Substitutions in a minibinder against molybdopterin synthase

The target was the catalytic subunit of molybdopterin synthase from Brevundimonas: MIRITQDPIDAAELLRGFCQDRLDTGAVVSFTGLTRGRTGDRTVDALTLEAYPGFTERVMEEIEADARARFDIQDALTVHRWGTIAVGEPVIFVAVAAAHRRSAFEAADFLMDHFKTRAPFWKREDGPDGRRWIEPRDQDHADLTRWAEETP

The starting design was a 90-residue minibinder: GEEDYEILKELISDVEKVLEKMEKDGYDLKQLRKLFGNSQEQLKNREAPSVQFSKLKIFLYALAYELEVSELSTAKKHKKEVEEILKKYF

Co-folded model of the target and the binder:
Amino acid sequence: MIRITQDPIDAAELLRGFCQDRLDTGAVVSFTGLTRGRTGDRTVDALTLEAYPGFTERVMEEIEADARARFDIQDALTVHRWGTIAVGEPVIFVAVAAAHRRSAFEAADFLMDHFKTRAPFWKREDGPDGRRWIEPRDQDHADLTRWAEETP
Amino acid sequence: GEEDYEILKELISDVEKVLEKMEKDGYDLKQLRKLFGNSQEQLKNREAPSVQFSKLKIFLYALAYELEVSELSTAKKHKKEVEEILKKYF
């Protein structure tokens, strides 16, 4: 399930709810992405993410569908925050449920690599030096290529 | 390079023309105009061309999505224009 929100993310509550009442699940893997106060030598005051509701969710749902087709998983939850996010606050929560841990780990890692590069957000750092728009790093694109070799 | 900024100017101009035509045809573009305004600001501030091209590509896909879900009879015409811009620059 994909959700985007301007509301703060409570990762502990999301994980608790995601694990509840699962009788055939052997593993849950989760990831929480936080907003950092420093990018290299620059001080960051806030991270602003813009999205287009409907479109942004559709692209993220396609990424989740790709993961479900590739890995043997039972469920996935992604909550991505947008708007202005203070340093130290969660920006993304991902959880994956599977019968076995390997599928849960691989699918969570796949999801994060693809969300970092393909999820349509307009990202901006706001700091003392003004505004700076952000793109995925070269390493993020390099990390994505390992999944191309595993494409069925 | 400096050539990339001239290409970005042309791309932004082509997108503006489509948005103007859509507004004449009755589309509510308030949110898309806000997003597009960010690209005009980035060009004025001479932000890195790779950042600007990436954001404009995402914007064009958002615009194509809006036209795909639209019930207006002109949606196919405008979607074709958006696809032509995508082909020209990407």

None of these binders was made or assayed, so every structure and binding effect here is a prediction.

The target site combined strand residues Glu50, Trp122 and Trp133, loop residues such as Tyr52, Pro120 and Glu135, and helical Phe55 and Arg58. The binder's second helix laid Leu32 and Leu35 against target Tyr52, and Asn38 and Gln42 against target Trp133. Its third helix ran from Val51, Ser54 and Lys55 near target Glu135 to Tyr65 and Glu68 near target Arg58. Each candidate carried one substitution and was compared with the parent, the best design at that point.

Within the binder, the Q42M change left predicted affinity about the same. Methionine lay against target Trp133 as the second-helix glutamine had, suggesting that this contact did not need an amide. The binder shifted, bringing its Val51 and Ser54 onto target Trp122 and exchanging Leu32 for Ile58 against target Tyr52. The parent was kept.

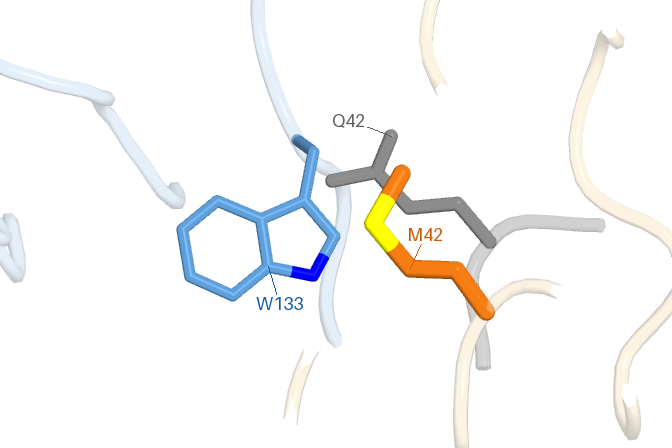
Q42M beside target Trp133, with the old side chain gray, the new one orange and the target blue. Only one of the repeated predictions is pictured each time, with dashes for its possible hydrogen bonds; the description keeps to bonds found in a majority of the models.

When introduced into this binder, E41Q impaired predicted binding and was dropped. Glu41, on the binder's second helix, had no consistent contact with the target, and the candidate could not be placed reliably. Removing a negative charge may have mattered, but the contacts did not explain the loss.

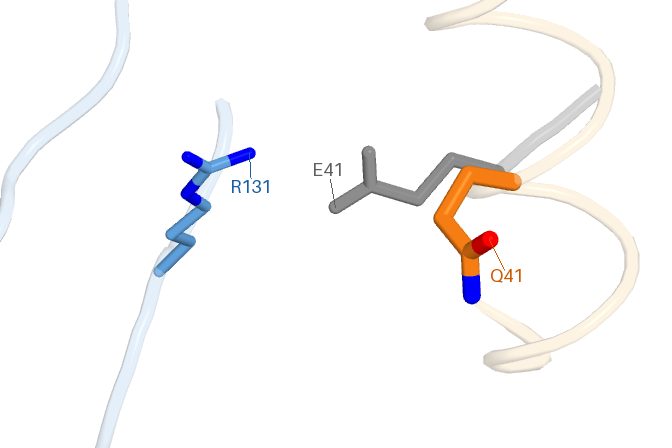
E41Q overlaid on the parent's pose, with target Arg131.

Once Y65L was in the sequence, computed affinity was lower, and the parent stayed. The binder's third-helix Tyr65 had covered target Gly54, Phe55 and Arg58. No trustworthy pose emerged for the leucine candidate, but a smaller, branched side chain plausibly could not replace a broad aromatic face there.

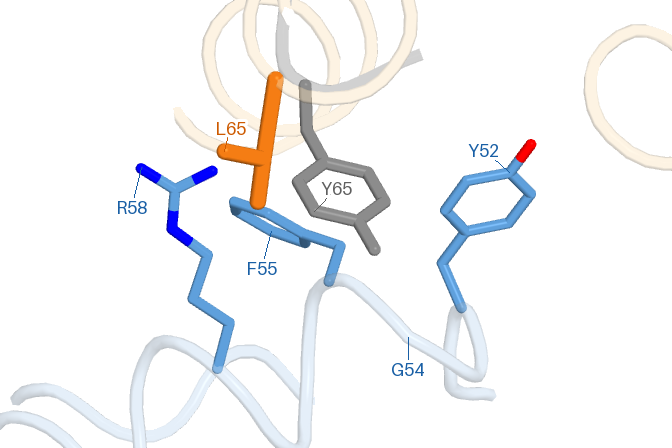
Y65L overlaid on the parent's pose, with target Tyr52, Gly54, Phe55 and Arg58.

The I58M change greatly increased the binder's predicted affinity for the target. Isoleucine at this third-helix position had touched target Pro120 and Trp122, and methionine kept both while also reaching Phe121. Its longer, unbranched chain probably followed this nonpolar surface more closely, and its polarizable sulfur generally suits aromatic neighbors. This candidate became the parent.

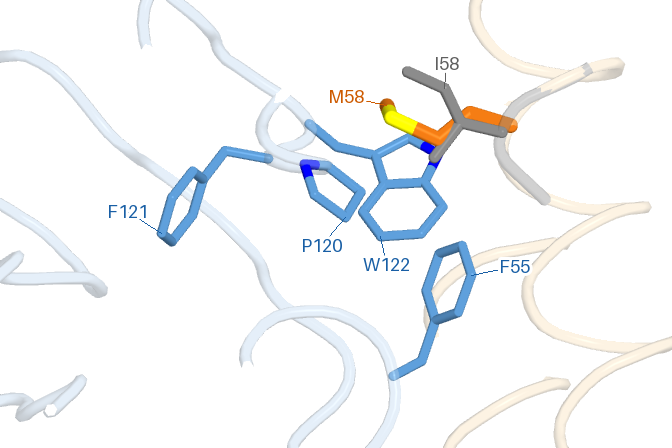
I58M with target Phe55, Pro120, Phe121 and Trp122.

Introduced into the new parent, S54A severely impaired modelled binding and was discarded. The third-helix serine had hydrogen-bonded to target Glu135, whereas alanine, lacking a hydroxyl, rested on target Trp122. The binder's Lys55 also lost hydrogen bonds to target Trp122 and Ile134, so the cost may have reflected a wider disturbance of this polar patch.

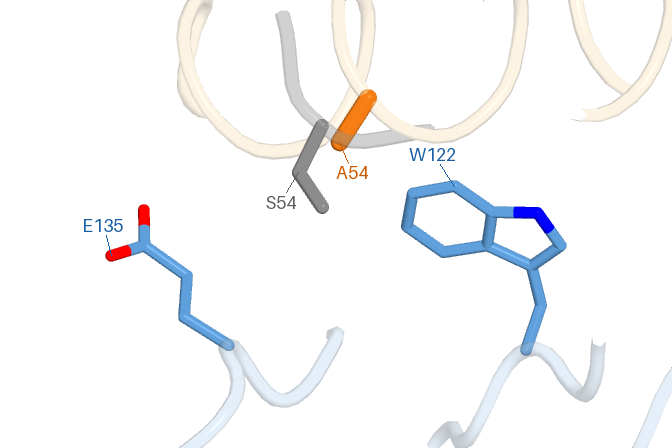
S54A with target Trp122 and Glu135.

With E68R in the sequence, predicted affinity was lower. The binder's Glu68 had formed a salt bridge with target Arg58, but arginine lay against target Trp147 and Glu150 instead. Despite some new contacts elsewhere, the bridge from binder Lys55 to target Glu135 also disappeared. Placing a positive charge near target Arg58 probably encouraged the rearrangement, and glutamate was retained.

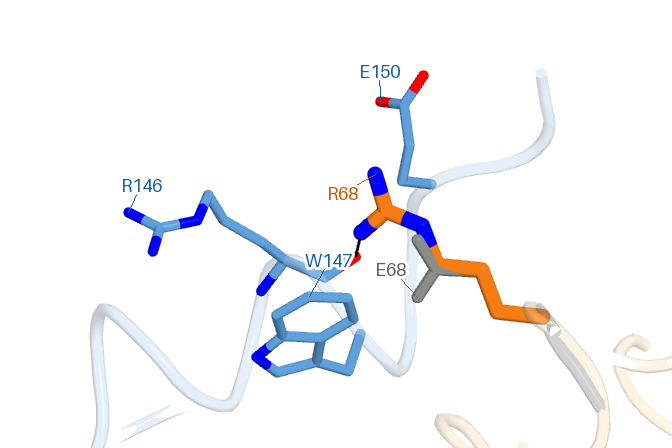
E68R with target Arg146, Trp147 and Glu150, the parent overlaid on the candidate's pose.

Within the binder, L32Y decreased expected affinity and was not kept. Leucine had sat against target Tyr52, which the new tyrosine only grazed. Binder Gln31 moved from target Tyr52 to Pro53, and binder Leu35 came off target Trp122. The larger ring apparently fitted poorly on this part of the second helix, even with an aromatic partner nearby.

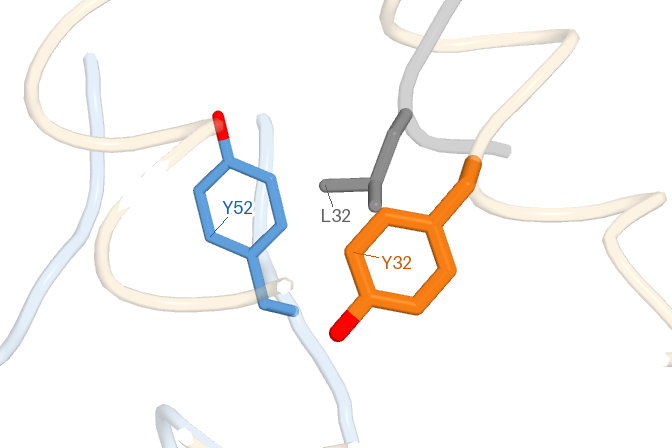
L32Y with target Tyr52.

When introduced into the parent, K55N improved predicted binding. The third-helix lysine had touched target Trp122 and Trp133, hydrogen-bonded to the Ile134 backbone and paired with Glu135. Of its contacts, asparagine preserved only the packing and a backbone hydrogen bond with Trp122. Meanwhile binder Val51 reached target Ile134, and binder Ser50 replaced Ser54 as a hydrogen-bond partner of target Glu135. The shorter side chain may have let the helix settle better, though the contacts alone did not explain the gain. K55N was carried forward with I58M.

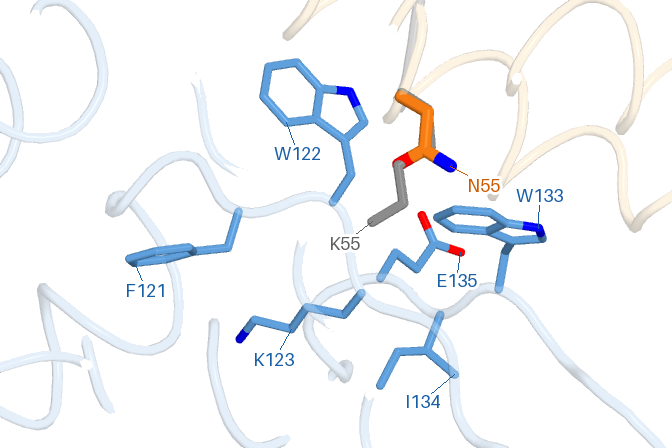
K55N with target Phe121, Trp122, Lys123, Trp133, Ile134 and Glu135.

Once Y61E was in the sequence, computed affinity was higher. Glutamate maintained the tyrosine's contact from the third helix to target Phe55 and added a salt bridge to target Arg137, a likely source of the gain. Binder Ser54 also recovered its bond to target Glu135 from Ser50 and touched target Pro136, while binder Glu47 bonded to the backbone of target Trp133. This candidate became the parent.

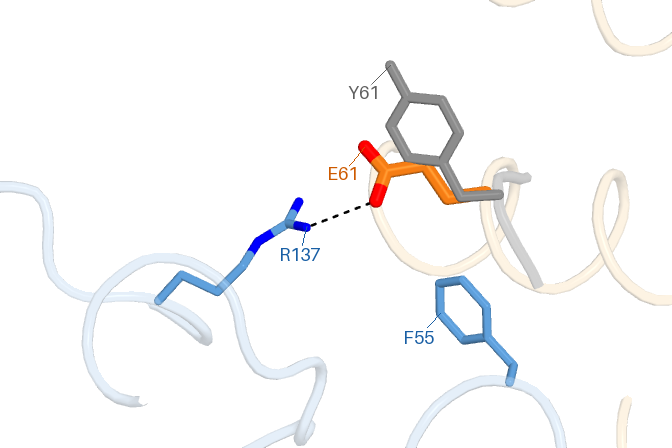
Y61E with target Phe55 and Arg137.

The E47Y change sharply decreased the binder's predicted affinity and was rejected. Glu47, in the loop between the binder's second and third helices, had lain against target Trp133 and bonded to its backbone. Tyrosine still touched Trp133, but also met target Arg132 and bonded to the Arg131 backbone instead. Binder Val51 lost target Ile134, and binder Ser54 lost its Glu135 bond and Pro136 contact, suggesting that accommodating the ring unsettled the adjoining helix.

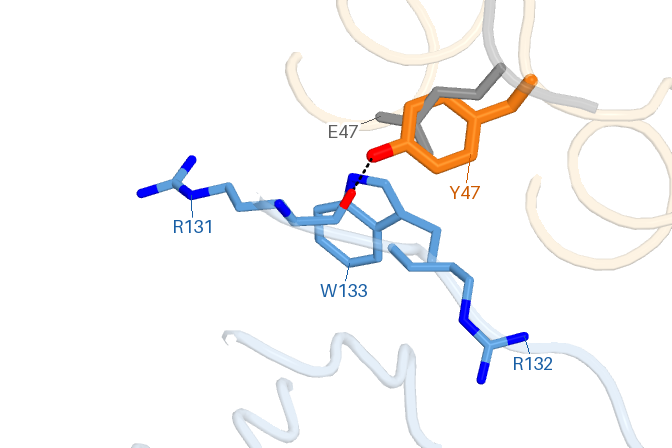
E47Y with target Arg131, Arg132 and Trp133.

Placed in this binder, Q42Y impaired modelled binding, so glutamine stayed. Tyrosine contacted target Trp133 as glutamine had, but binder Glu47 lost its hold on that residue. A rigid ring may have crowded a space that had earlier accepted flexible methionine.

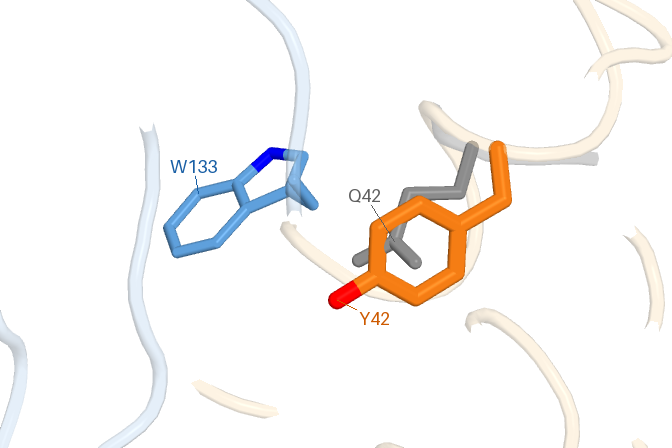
Q42Y with target Trp133.

With E61F in place, predicted affinity was lower, and the parent was kept. Phenylalanine still met target Phe55 but could not form the salt bridge to target Arg137, and the hydrogen bonds from binder Glu47 and Ser54 were lost too. This largely undid the contact changes of Y61E, supporting the inference that a negative charge served better here than a ring.

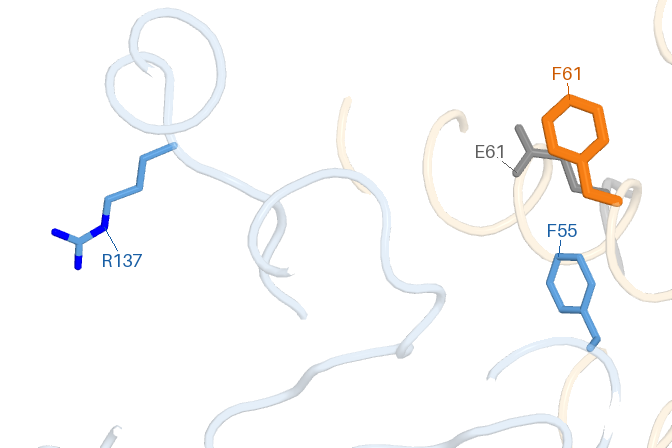
E61F with target Phe55 and Arg137.

Within the binder, E66D did not appreciably alter expected affinity and was not adopted. Aspartate preserved the hydrogen bond from this third-helix position to target Tyr52 and also rested against that residue. Either length of acidic side chain seemed able to reach its partner.

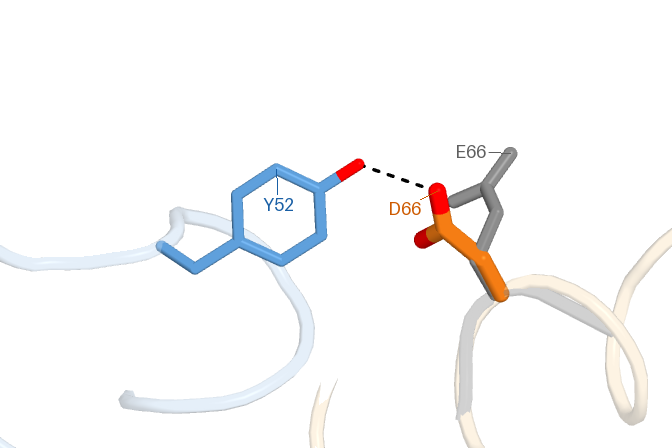
E66D with target Tyr52.

When introduced into the parent, E47A had little effect on predicted binding, and the parent stood. Alanine gave up the loop glutamate's hydrogen bond and packing with target Trp133 and made no lasting contact of its own. Those interactions therefore appeared dispensable, and the damage from E47Y more likely came from adding tyrosine than from removing glutamate.

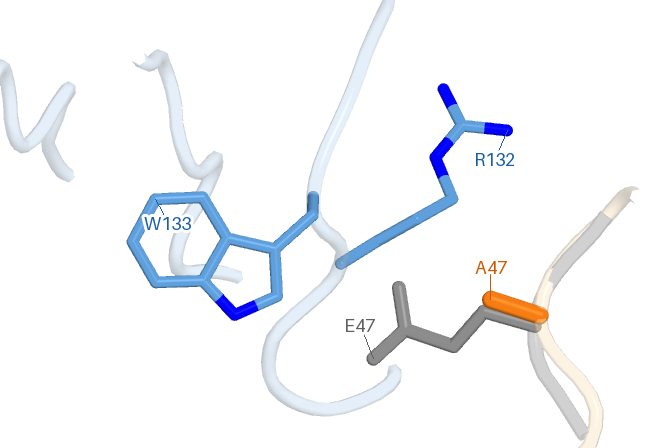
E47A with target Arg132 and Trp133.

Once Y65W was in the sequence, computed affinity was essentially unchanged, so tyrosine was retained. Tryptophan still covered target Gly54 and Phe55 but touched Tyr52 in place of Arg58. Binder Ala62 lost contact with target Tyr52, and binder Glu68 lost its bridge to target Arg58. Set beside Y65L, this suggested that the position needed an aromatic surface but could take more than one shape.

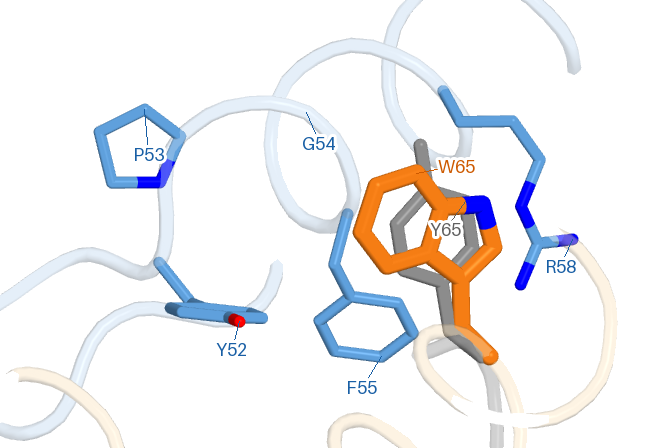
Y65W with target Tyr52, Pro53, Gly54, Phe55 and Arg58.

The Q42P change decreased the binder's predicted affinity and was dropped. Proline still touched target Trp133, and binder Glu41 gained contacts there as binder Glu47 lost them. Binder Asn55 also parted from target Pro136. Proline cannot donate a backbone hydrogen bond, so it may have distorted the second helix.

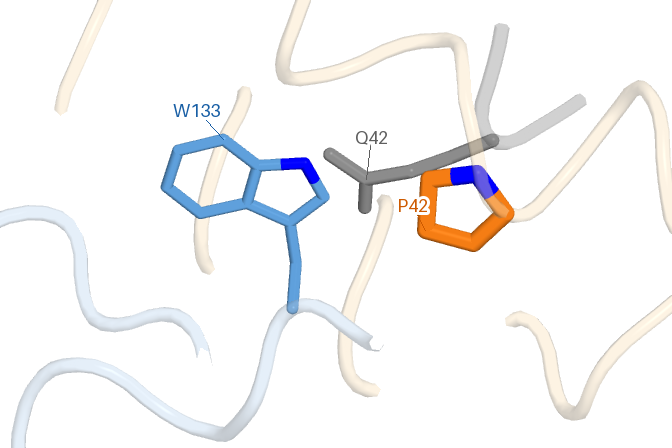
Q42P with target Trp133, the parent overlaid on the candidate's pose.

Introduced into this binder, M58A greatly impaired modelled binding and was discarded. In the parent, methionine spanned target Pro120, Phe121, Trp122, Pro136 and Arg137, whereas alanine reached only Trp122 and Pro136. The hydrogen bonds from binder Glu47 and Ser54 also vanished. Truncation probably left a gap at the center of the interface, consistent with the benefit of a longer side chain in I58M.

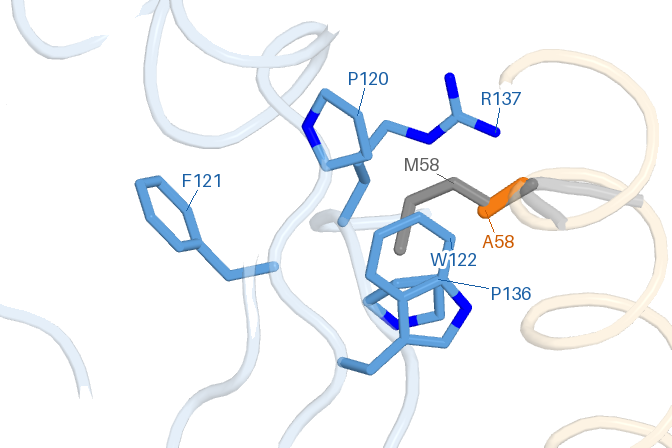
M58A with target Pro120, Phe121, Trp122, Pro136 and Arg137.

With A62Y in the sequence, predicted affinity was much lower, and alanine was kept. Both residues contacted target Tyr52 and Phe55 from the third helix. With tyrosine, however, binder Leu32 lost target Tyr52, binder Leu35 lost target Glu50, and binder Glu47 lost its bond to target Trp133. The ring probably wedged into a space suited to a methyl group, and new contacts from binder Asn38 and Met58 did not compensate.

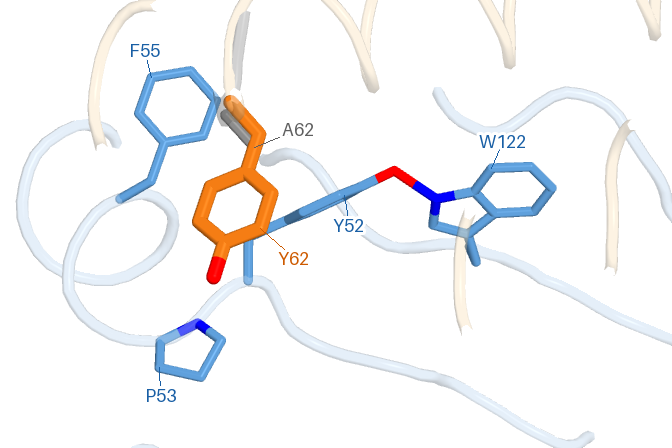
A62Y with target Tyr52, Pro53, Phe55 and Trp122.

The best design overall was I58M/K55N/Y61E, which had a confidently modelled interface and was predicted to bind far better than the starting design: GEEDYEILKELISDVEKVLEKMEKDGYDLKQLRKLFGNSQEQLKNREAPSVQFSNLKMFLEALAYELEVSELSTAKKHKKEVEEILKKYF

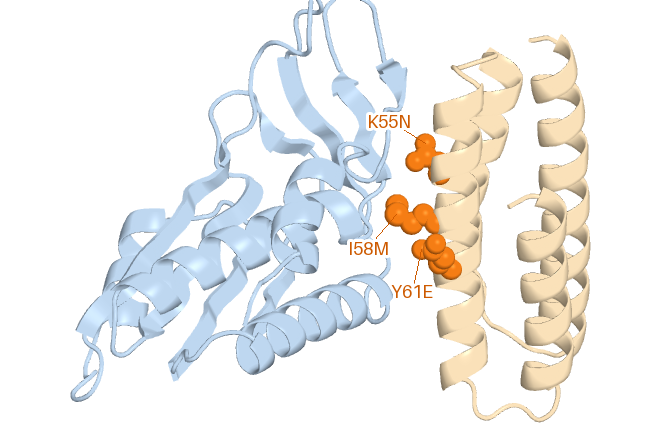
The final complex, with the target pale blue, the binder pale orange and the side chains of I58M/K55N/Y61E as orange spheres.

Against this target, the predictions favored an interface built around the binder's third helix. Position 58 did best with a long, flexible, nonpolar methionine over target Pro120, Phe121 and Trp122. Around it, the preferred binder residues were serine at 54 facing target Glu135, asparagine over lysine at 55, glutamate at 61 facing target Arg137, a small residue at 62, and an aromatic ring at 65 over target Gly54 and Phe55. Either acid served at 66, and glutamate was preferred to arginine at 68.

On the binder's second helix, the predictions favored leucine over tyrosine at 32 and glutamate over glutamine at 41, which paired with target Arg131 in the final model. Position 42 tolerated methionine, and loop position 47 tolerated alanine. They argued against shrinking 54 or 58 to alanine, putting proline at 42, and adding tyrosine at 32, 42, 47 or 62, where extra bulk lowered predicted affinity despite the aromatic target residues nearby.